Student: The target is an iron-sulfur cluster biosynthesis family protein from Paenibacillus, or possibly one domain of it: MHIQITDLAAQRLTESLNDQPGYFKVFYDMEGCGCNGIVVLLIVDEPAALDEQIETNLVPFYVDPKHQLNLESSMKLDSQANYSAYTLSSDSGVISSNLRLRDARAAAVGTASASDACML

The starting nanobody, numbered sequentially along its chain, is: QVQLQESGGGLVQSGGSLRLSCAASRNISEFFIMGWYRQAPGNQRELVASIIRSGSTKYVDSVKGRFTISRDIAENTVYLQMNSLNPEDTAVYYCKGIEIDRDRFYAYWGKGTQVTVSS

The predicted pose of the binder on its target:
Amino acid sequence: MHIQITDLAAQRLTESLNDQPGYFKVFYDMEGCGCNGIVVLLIVDEPAALDEQIETNLVPFYVDPKHQLNLESSMKLDSQANYSAYTLSSDSGVISSNLRLRDARAAAVGTASASDACML
Amino acid sequence: QVQLQESGGGLVQSGGSLRLSCAASRNISEFFIMGWYRQAPGNQRELVASIIRSGSTKYVDSVKGRFTISRDIAENTVYLQMNSLNPEDTAVYYCKGIEIDRDRFYAYWGKGTQVTVSS
């Protein structure tokens, strides 16, 4: 499983870290949520113990193995021209045209329950 | 350890030019992104210009067409050419470098150089 990150997306990812350490995780919120299985990009303090690593051309990303079936073996992460969202795509087509980045690190997080994650 | 050292700041009249330099203690080709930020009194630090390893550049709208970021790998230095300066450009200017370690991005800052534009 591989994600190719464009220059614009990579720059935007580094800006979102706000000079603090963090890891990137692909989160597919299907369970208990009326959001039609929205894919979200998270910044987390640490990958979870069971998270699997996704290789990229820059830094590794992470994913809960329960959600790997919703992802493909070769993907591209791009930033939209308006800088409001990312696009995640594969050879099969667009996985998400409105991929949002959410900072889920402890210093940034209030109550980030599963129900709150669906309010994107 | 990475050290970034800015120079070239000072006092200049409105309409004038300055060239800032940022010397790095490590080969600048190892940085994924290098850039310039500025902070005026009472304001948050803001991006001015950046240059990615591939050579692509980005500018804040207020400096577009007036400022140019460049780098010299042989001299291990990133530059900011500032033309048509106005008093609103008065700030402390900081150099920033982003490197990629195997698992994360890491940020490094210089100590800053004062730029003052008199009317």
């Amino acid at each position: 499983m591989h994600i190719q990150i464009t220059d614009l997306a990579a720059q935007r990812l580094t800006e979102s870290l706000n000079d603090q350490p963090g890891y990137f995780k692909v989160f597919y919120d299907m369970e208990g949520c009326g959001c039609n299985g929205i894919v979200v990009l998270l910044i987390v303090d640490e990958p979870a113990a069971l998270d699997e690593q996704i290789e990229t051309n820059l830094v590794p990303f992470y994913v809960d193995p329960k959600h790997q079936l919703n992802l493909e073996s070769s993907m591209k992460l791009d930033s939209q021209a308006n800088y409001s969202a990312y696009t995640l795509s594969s050879d099969s087509g667009v996985i998400s045209s409105n991929l949002r980045l959410r900072d889920a690190r402890a210093a940034a997080v209030g109550t980030a329950s599963a129900s709150d994650a669906c309010m994107l | 350890q990475v050290q970034l050292q800015e120079s070239g700041g000072g006092l200049v009249q409105s309409g004038g030019s300055l060239r800032l330099s940022c010397a790095a203690s490590r080969n600048i080709s190892e940085f994924f992104i290098m850039g310039w930020y500025r902070q005026a009194p009472g304001n948050q630090r803001e991006l001015v210009a950046s240059i990615i390893r591939s050579g692509s550049t980005k500018y804040v709208d207020s400096v577009k067409g007036r400022f140019t970021i460049s780098r010299d790998i042989a001299e291990n230095t990133v530059y900011l050419q500032m033309n048509s300066l106005n008093p609103e450009d008065t700030a402390v200017y900081y150099c920033k470098g982003i490197e990629i370690d195997r698992d994360r991005f890491y940020a490094y800052w210089g100590k800053g150089t004062q730029v003052t534009v008199s009317s």

Tutor: Every structure and binding effect we discuss is computed rather than measured.

Student: What does R104Q do in the binder's CDR3?

Tutor: Predicted affinity falls sharply. Arginine rests against target Y23, and glutamine keeps that contact while adding a hydrogen bond. However, binder D103 loses its hold on Y23, and binder F105 loses target F24. The new bond apparently cannot make up for those losses.

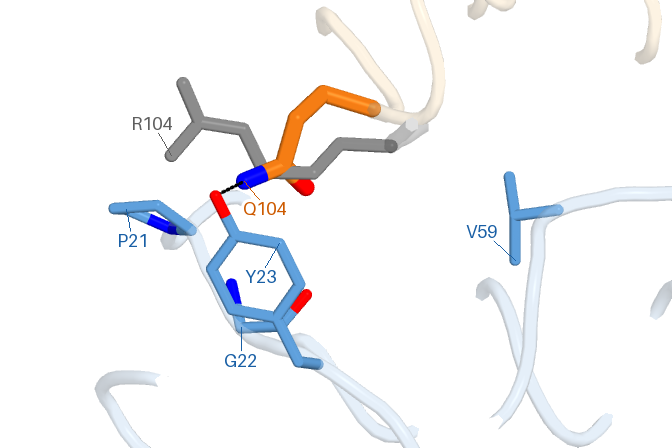
R104Q beside target P21, G22, Y23 and V59, with the old side chain gray, the new one orange and the target's residues blue. In every panel, a dashed line is a polar contact in that particular model; the description keeps to bonds found in a majority of the models.

Student: What about K58R in CDR2, with I100E, R102L and D103E in CDR3?

Tutor: That is computed to be very unfavorable, and no reliable binding arrangement emerges. Originally, binder K58 forms a salt bridge with target E15, and I100 lies against target L58 and V59. Putting a charge on that nonpolar patch may be costly, but the changes cannot be separated.

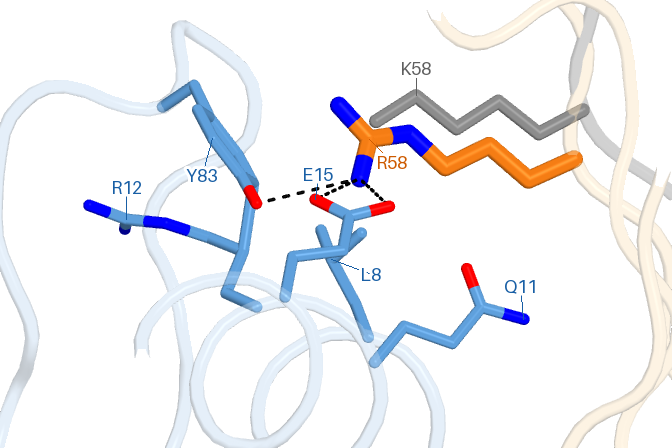
K58R with target L8, Q11, R12, E15 and Y83.

Student: And S50T in CDR2, with D101I, R102N and R104E?

Tutor: These are predicted to diminish binding greatly, leaving the nanobody's placement uncertain. Binder D101 and R102 have little contact to lose, whereas S50 hydrogen-bonds to target Q11 and R104 meets target Y23. Disturbing either of those contacts could be responsible.

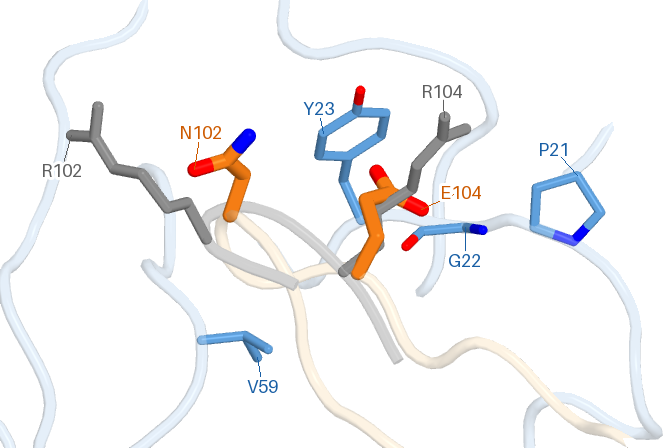
R104E and R102N laid onto the earlier design's pose, with target P21, G22, Y23 and V59.

Student: How does K58R fare with R104L?

Tutor: Predicted affinity rises, making this the running best. Binder R58 keeps the salt bridge to target E15 and adds packing and a hydrogen bond with Q11, though it nears the positive R12. Binder L104 covers target G22 as well as Y23, while D103 lets go of Y23. Leucine plausibly suits that aromatic neighbor, but either change could account for the gain.

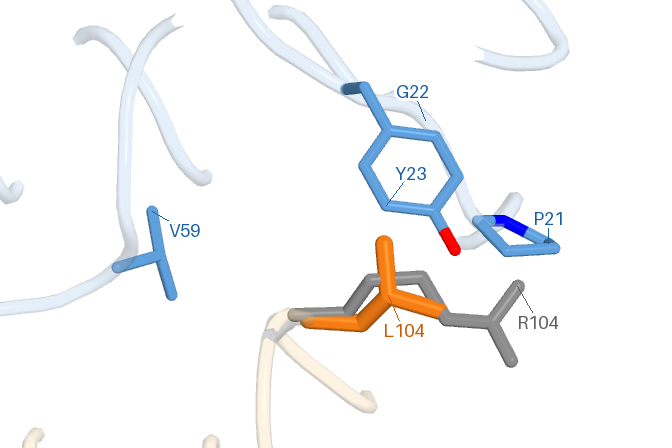
R104L with target P21, G22, Y23 and V59.

Student: From there, what follows from F32K in CDR1 and I52V, S54P and R58G in CDR2?

Tutor: Predicted affinity drops steeply, and the nanobody sits differently. Binder position 32 leaves target A10 and L58 for T14 and a salt bridge with D19. Positions 52 and 54 abandon target D7, moving to L17 and the D19 to P21 loop respectively. Glycine 58 gives up Q11 and E15. The new contacts seem a poor exchange for the old.

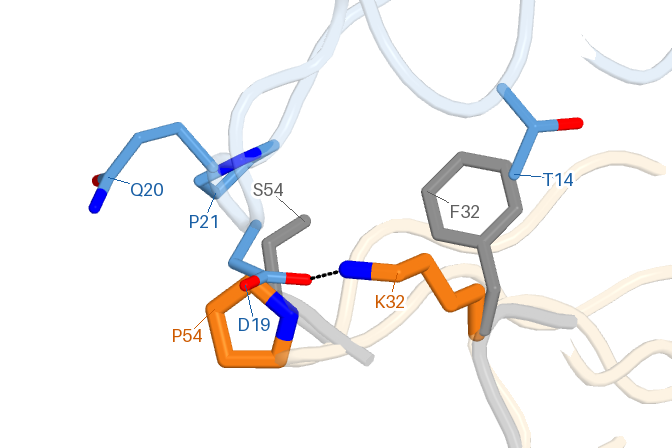
F32K and S54P with target T14, D19, Q20 and P21, the old binder laid onto the new pose.

Student: What if CDR3 takes I100P, L104Y, F105Y and A107Y?

Tutor: The set is computed to be highly unfavorable, with no trustworthy placement. In the running best, binder F105 nestles among target T14, L17, F24, L58 and V59. A hydroxyl may fit badly in those largely nonpolar surroundings, though proline could also distort the loop.

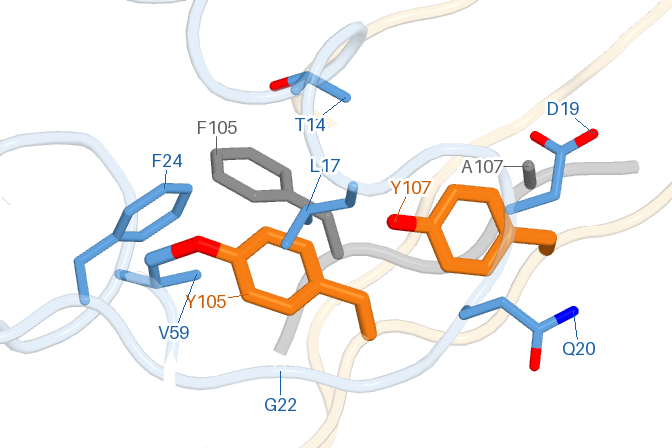
F105Y and A107Y with target T14, L17, D19, Q20, G22, F24 and V59.

Student: What happens with I52F alone?

Tutor: It is predicted to boost binding and joins the running best. Isoleucine touches target D7, while phenylalanine spans both D7 and Q11, a helical turn apart. Even polar side chains offer carbon surface for a ring to lie on. That broader coverage probably outweighs the loss of binder R58's salt bridge to E15.

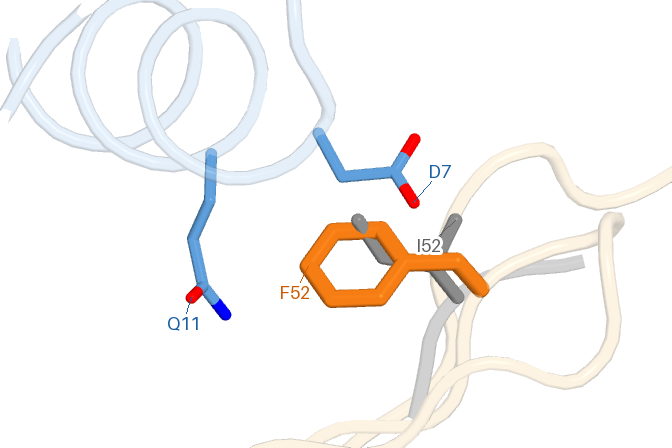
I52F with target D7 and Q11.

Student: And F32Y paired with F52Q?

Tutor: Predicted affinity falls a long way, and the model cannot settle on a complex. Binder position 52 loses the ring covering target D7 and Q11, and position 32 gains a hydroxyl near target A10 and L58. Both add polarity where hydrocarbon was packing, so either could hurt.

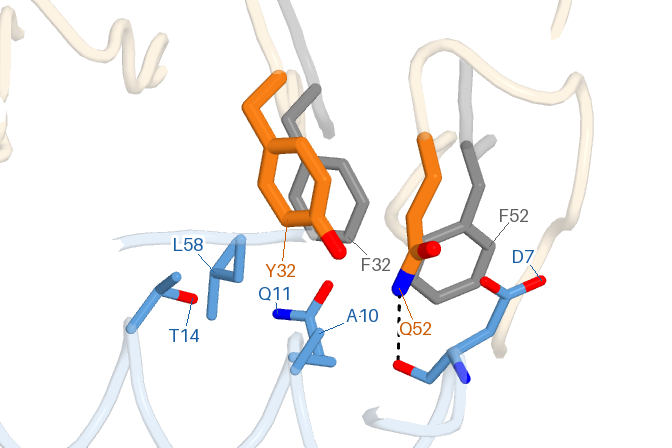
F32Y and F52Q with target D7, A10, Q11, T14 and L58.

Student: How about R58M with I100Y?

Tutor: This pair is computed to be strongly unfavorable. Binder R58 by now rests on target L8; methionine keeps that and adds Q11, which framework residues Y37 and L47 also reach. But Y100 slides from target L58 and V59 to V59 and P60, while binder F32 loses A10 and I33 trades Q11 for T14. Uncovering the nonpolar patch may be the cost.

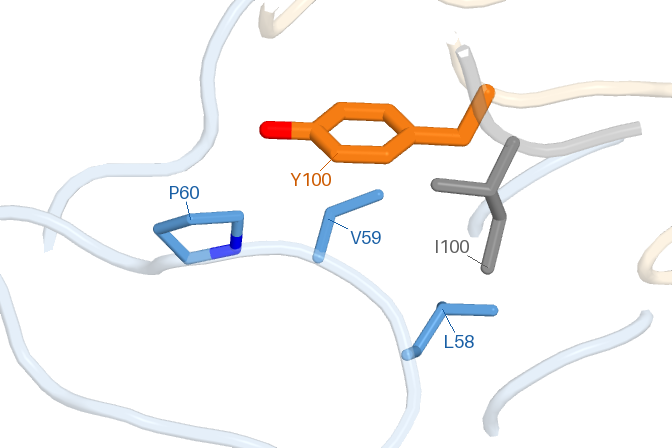
I100Y with target L58, V59 and P60.

Student: What does L104Y do by itself?

Tutor: It is predicted to diminish binding substantially. Tyrosine keeps target Y23 but exchanges G22 for P21, and binder A107 loses target D19. The larger ring may displace CDR3, although such modest contact shifts hardly explain the size of the drop.

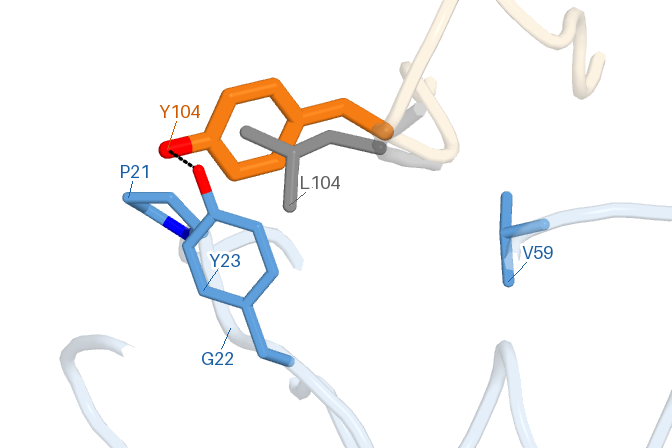
L104Y with target P21, G22, Y23 and V59.

Student: Suppose I33Y in CDR1 comes with S56K in CDR2, I100Y and D103Y?

Tutor: Predicted affinity falls markedly. Binder Y33 keeps target Q11 and gains a hydrogen bond to T14, K56 only grazes D7 as serine did, and Y100 retains target L58 and V59. Position 103 swaps packing on P60 for several glancing contacts. The added bulk may fit poorly, but the contacts give no clear cause.

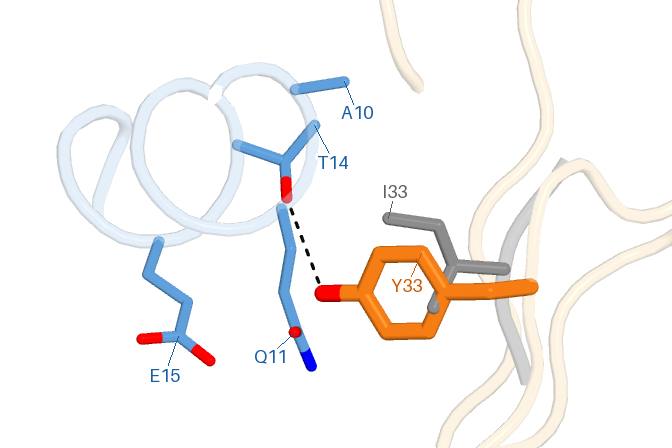
I33Y with target A10, Q11, T14 and E15.

Student: What comes of D103A and F105Q?

Tutor: They are computed to be very unfavorable, and no dependable pose appears. Alanine shortens the side chain that meets target P60. Glutamine replaces the ring lodged among target L17, F24, L58 and V59 with a polar group. I suspect losing that ring matters more, though it is not tested alone.

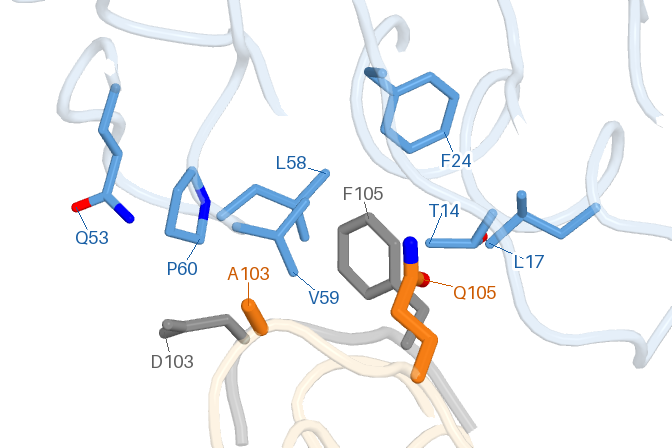
F105Q and D103A with target T14, L17, F24, Q53, L58, V59 and P60.

Student: And the combination of F32M, S54G, R58L and, in CDR3, Y106E?

Tutor: Predicted affinity rises, and all four enter the running best. Binder M32 keeps target L58 but releases A10, which I33 picks up in place of Q11. Binder L58 lies across target L8 and Q11, and framework Y37 and L47 engage Q11 too. G54 gives up a hydrogen bond to D7, A107 loosens from D19, and position 106 has no stable contact before or after.

Student: Does the extra contact with Q11 explain it?

Tutor: It may contribute, but similar contacts appear with R58M and I100Y, where predicted affinity falls. No single change can take the credit.

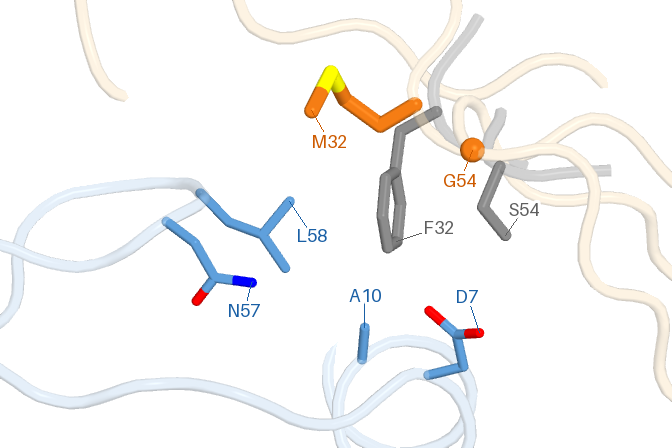
F32M and S54G with target D7, A10, N57 and L58.

Student: What about I33H, F52Y, D103W and A107N?

Tutor: Together they are predicted to diminish binding severely, with no clear docking position. Binder I33 rests on target A10, F52 on D7 and Q11, and D103 on P60. Each replacement there is larger, so crowding is one possibility.

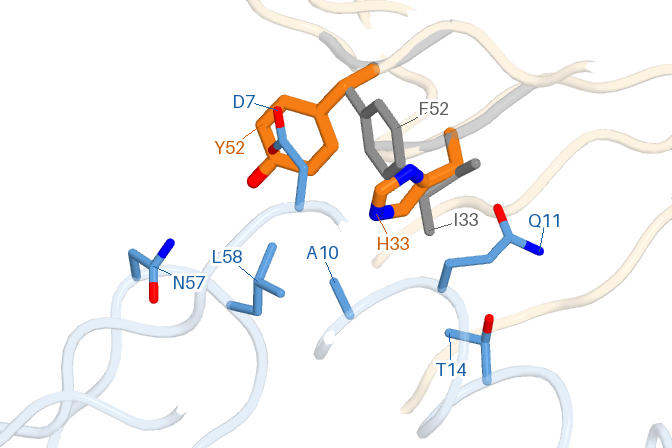
F52Y and I33H laid onto the earlier design's pose, with target D7, A10, Q11, T14, N57 and L58.

Student: And I33H with K96R, I100V and D103V in CDR3?

Tutor: Predicted affinity plunges, and the pose is unresolved. Arginine keeps the charge that binder K96 offers target D19 but alters its geometry, while V100 has less reach toward target L58 and V59. I33H recurs from the previous step, which makes it a suspect without isolating it.

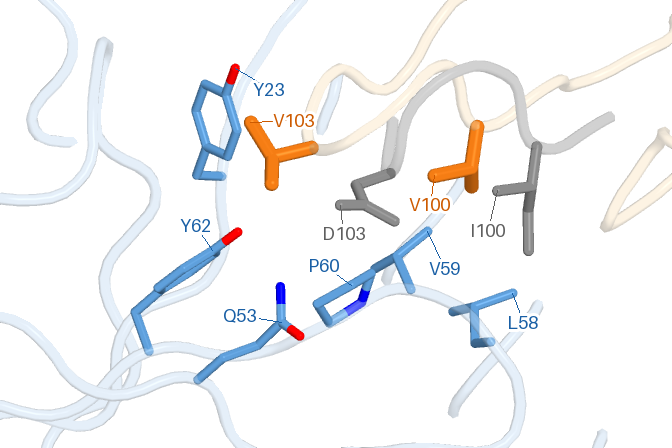
D103V and I100V with target Y23, Q53, L58, V59, P60 and Y62.

Student: How do I33L and S50Q fare?

Tutor: The pair is computed to be highly unfavorable, and the nanobody finds no convincing position. Leucine reshapes the side chain touching target A10. Glutamine is much longer than binder S50 and may not fit where serine hydrogen-bonds to the closely surrounded target Q11.

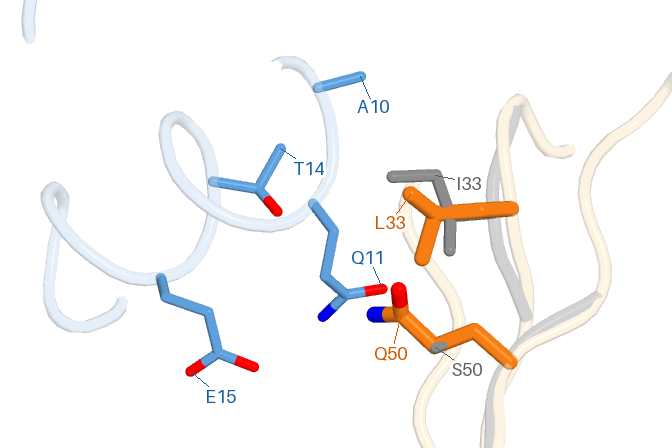
I33L and S50Q laid onto the earlier design's pose, with target A10, Q11, T14 and E15.

Student: What happens with S50R, L58F, I100V and L104Y?

Tutor: Predicted affinity falls heavily, again without a credible pose. Binder positions 50 and 58 both grow beside target Q11 and might crowd it, and position 100 shrinks. L104Y is already computed to be unfavorable alone, so the others need not all be harmful.

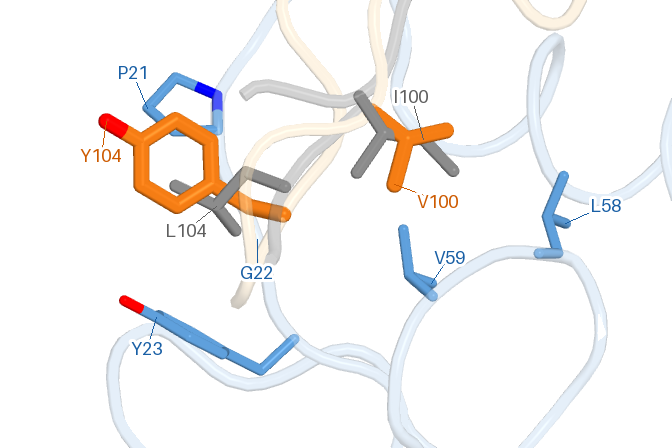
L104Y and I100V with target P21, G22, Y23, L58 and V59.

Student: Which design comes out best overall?

Tutor: The one carrying F32M, I52F, S54G, K58L, R104L and Y106E. Its predicted affinity is far above the starting design's, and its interface is modelled with confidence: QVQLQESGGGLVQSGGSLRLSCAASRNISEFMIMGWYRQAPGNQRELVASIFRGGSTLYVDSVKGRFTISRDIAENTVYLQMNSLNPEDTAVYYCKGIEIDRDLFEAYWGKGTQVTVSS

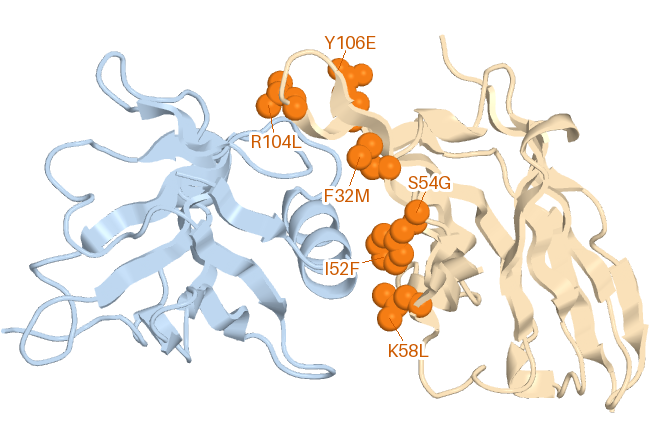
The final complex, target pale blue and binder pale orange, with side chains that differ from the start as orange spheres.

Student: So what does this target want from a binder?

Tutor: The predictions favor covering its helix with nonpolar side chains and small hydrogen-bonding ones. Binder F52 spans target D7 and Q11, and is the only gain traced to a single change. Binder L58 covers target L8 and Q11, framework L47 also meets Q11, and I33 and I98 meet A10 and T14. Hydroxyls supply the hydrogen bonds: binder S50 to Q11, Y37 to Q11 and E15, and S56 to D7.

Beside the helix, they favor phenylalanine at binder 105 among target L17, F24, L58 and V59, with I100 and M32 helping to cover target L58. Leucine at binder 104 suits target G22 and Y23. Target D19 takes a salt bridge from binder K96 and a hydrogen bond from W109, whereas the salt bridge to E15 appears dispensable.

The clearest things to avoid are glutamine and tyrosine at binder 104, each computed to be unfavorable alone. The predictions also discourage polar groups at 105, larger residues at 50, and replacing I33 or I100, though that evidence comes only from combined changes.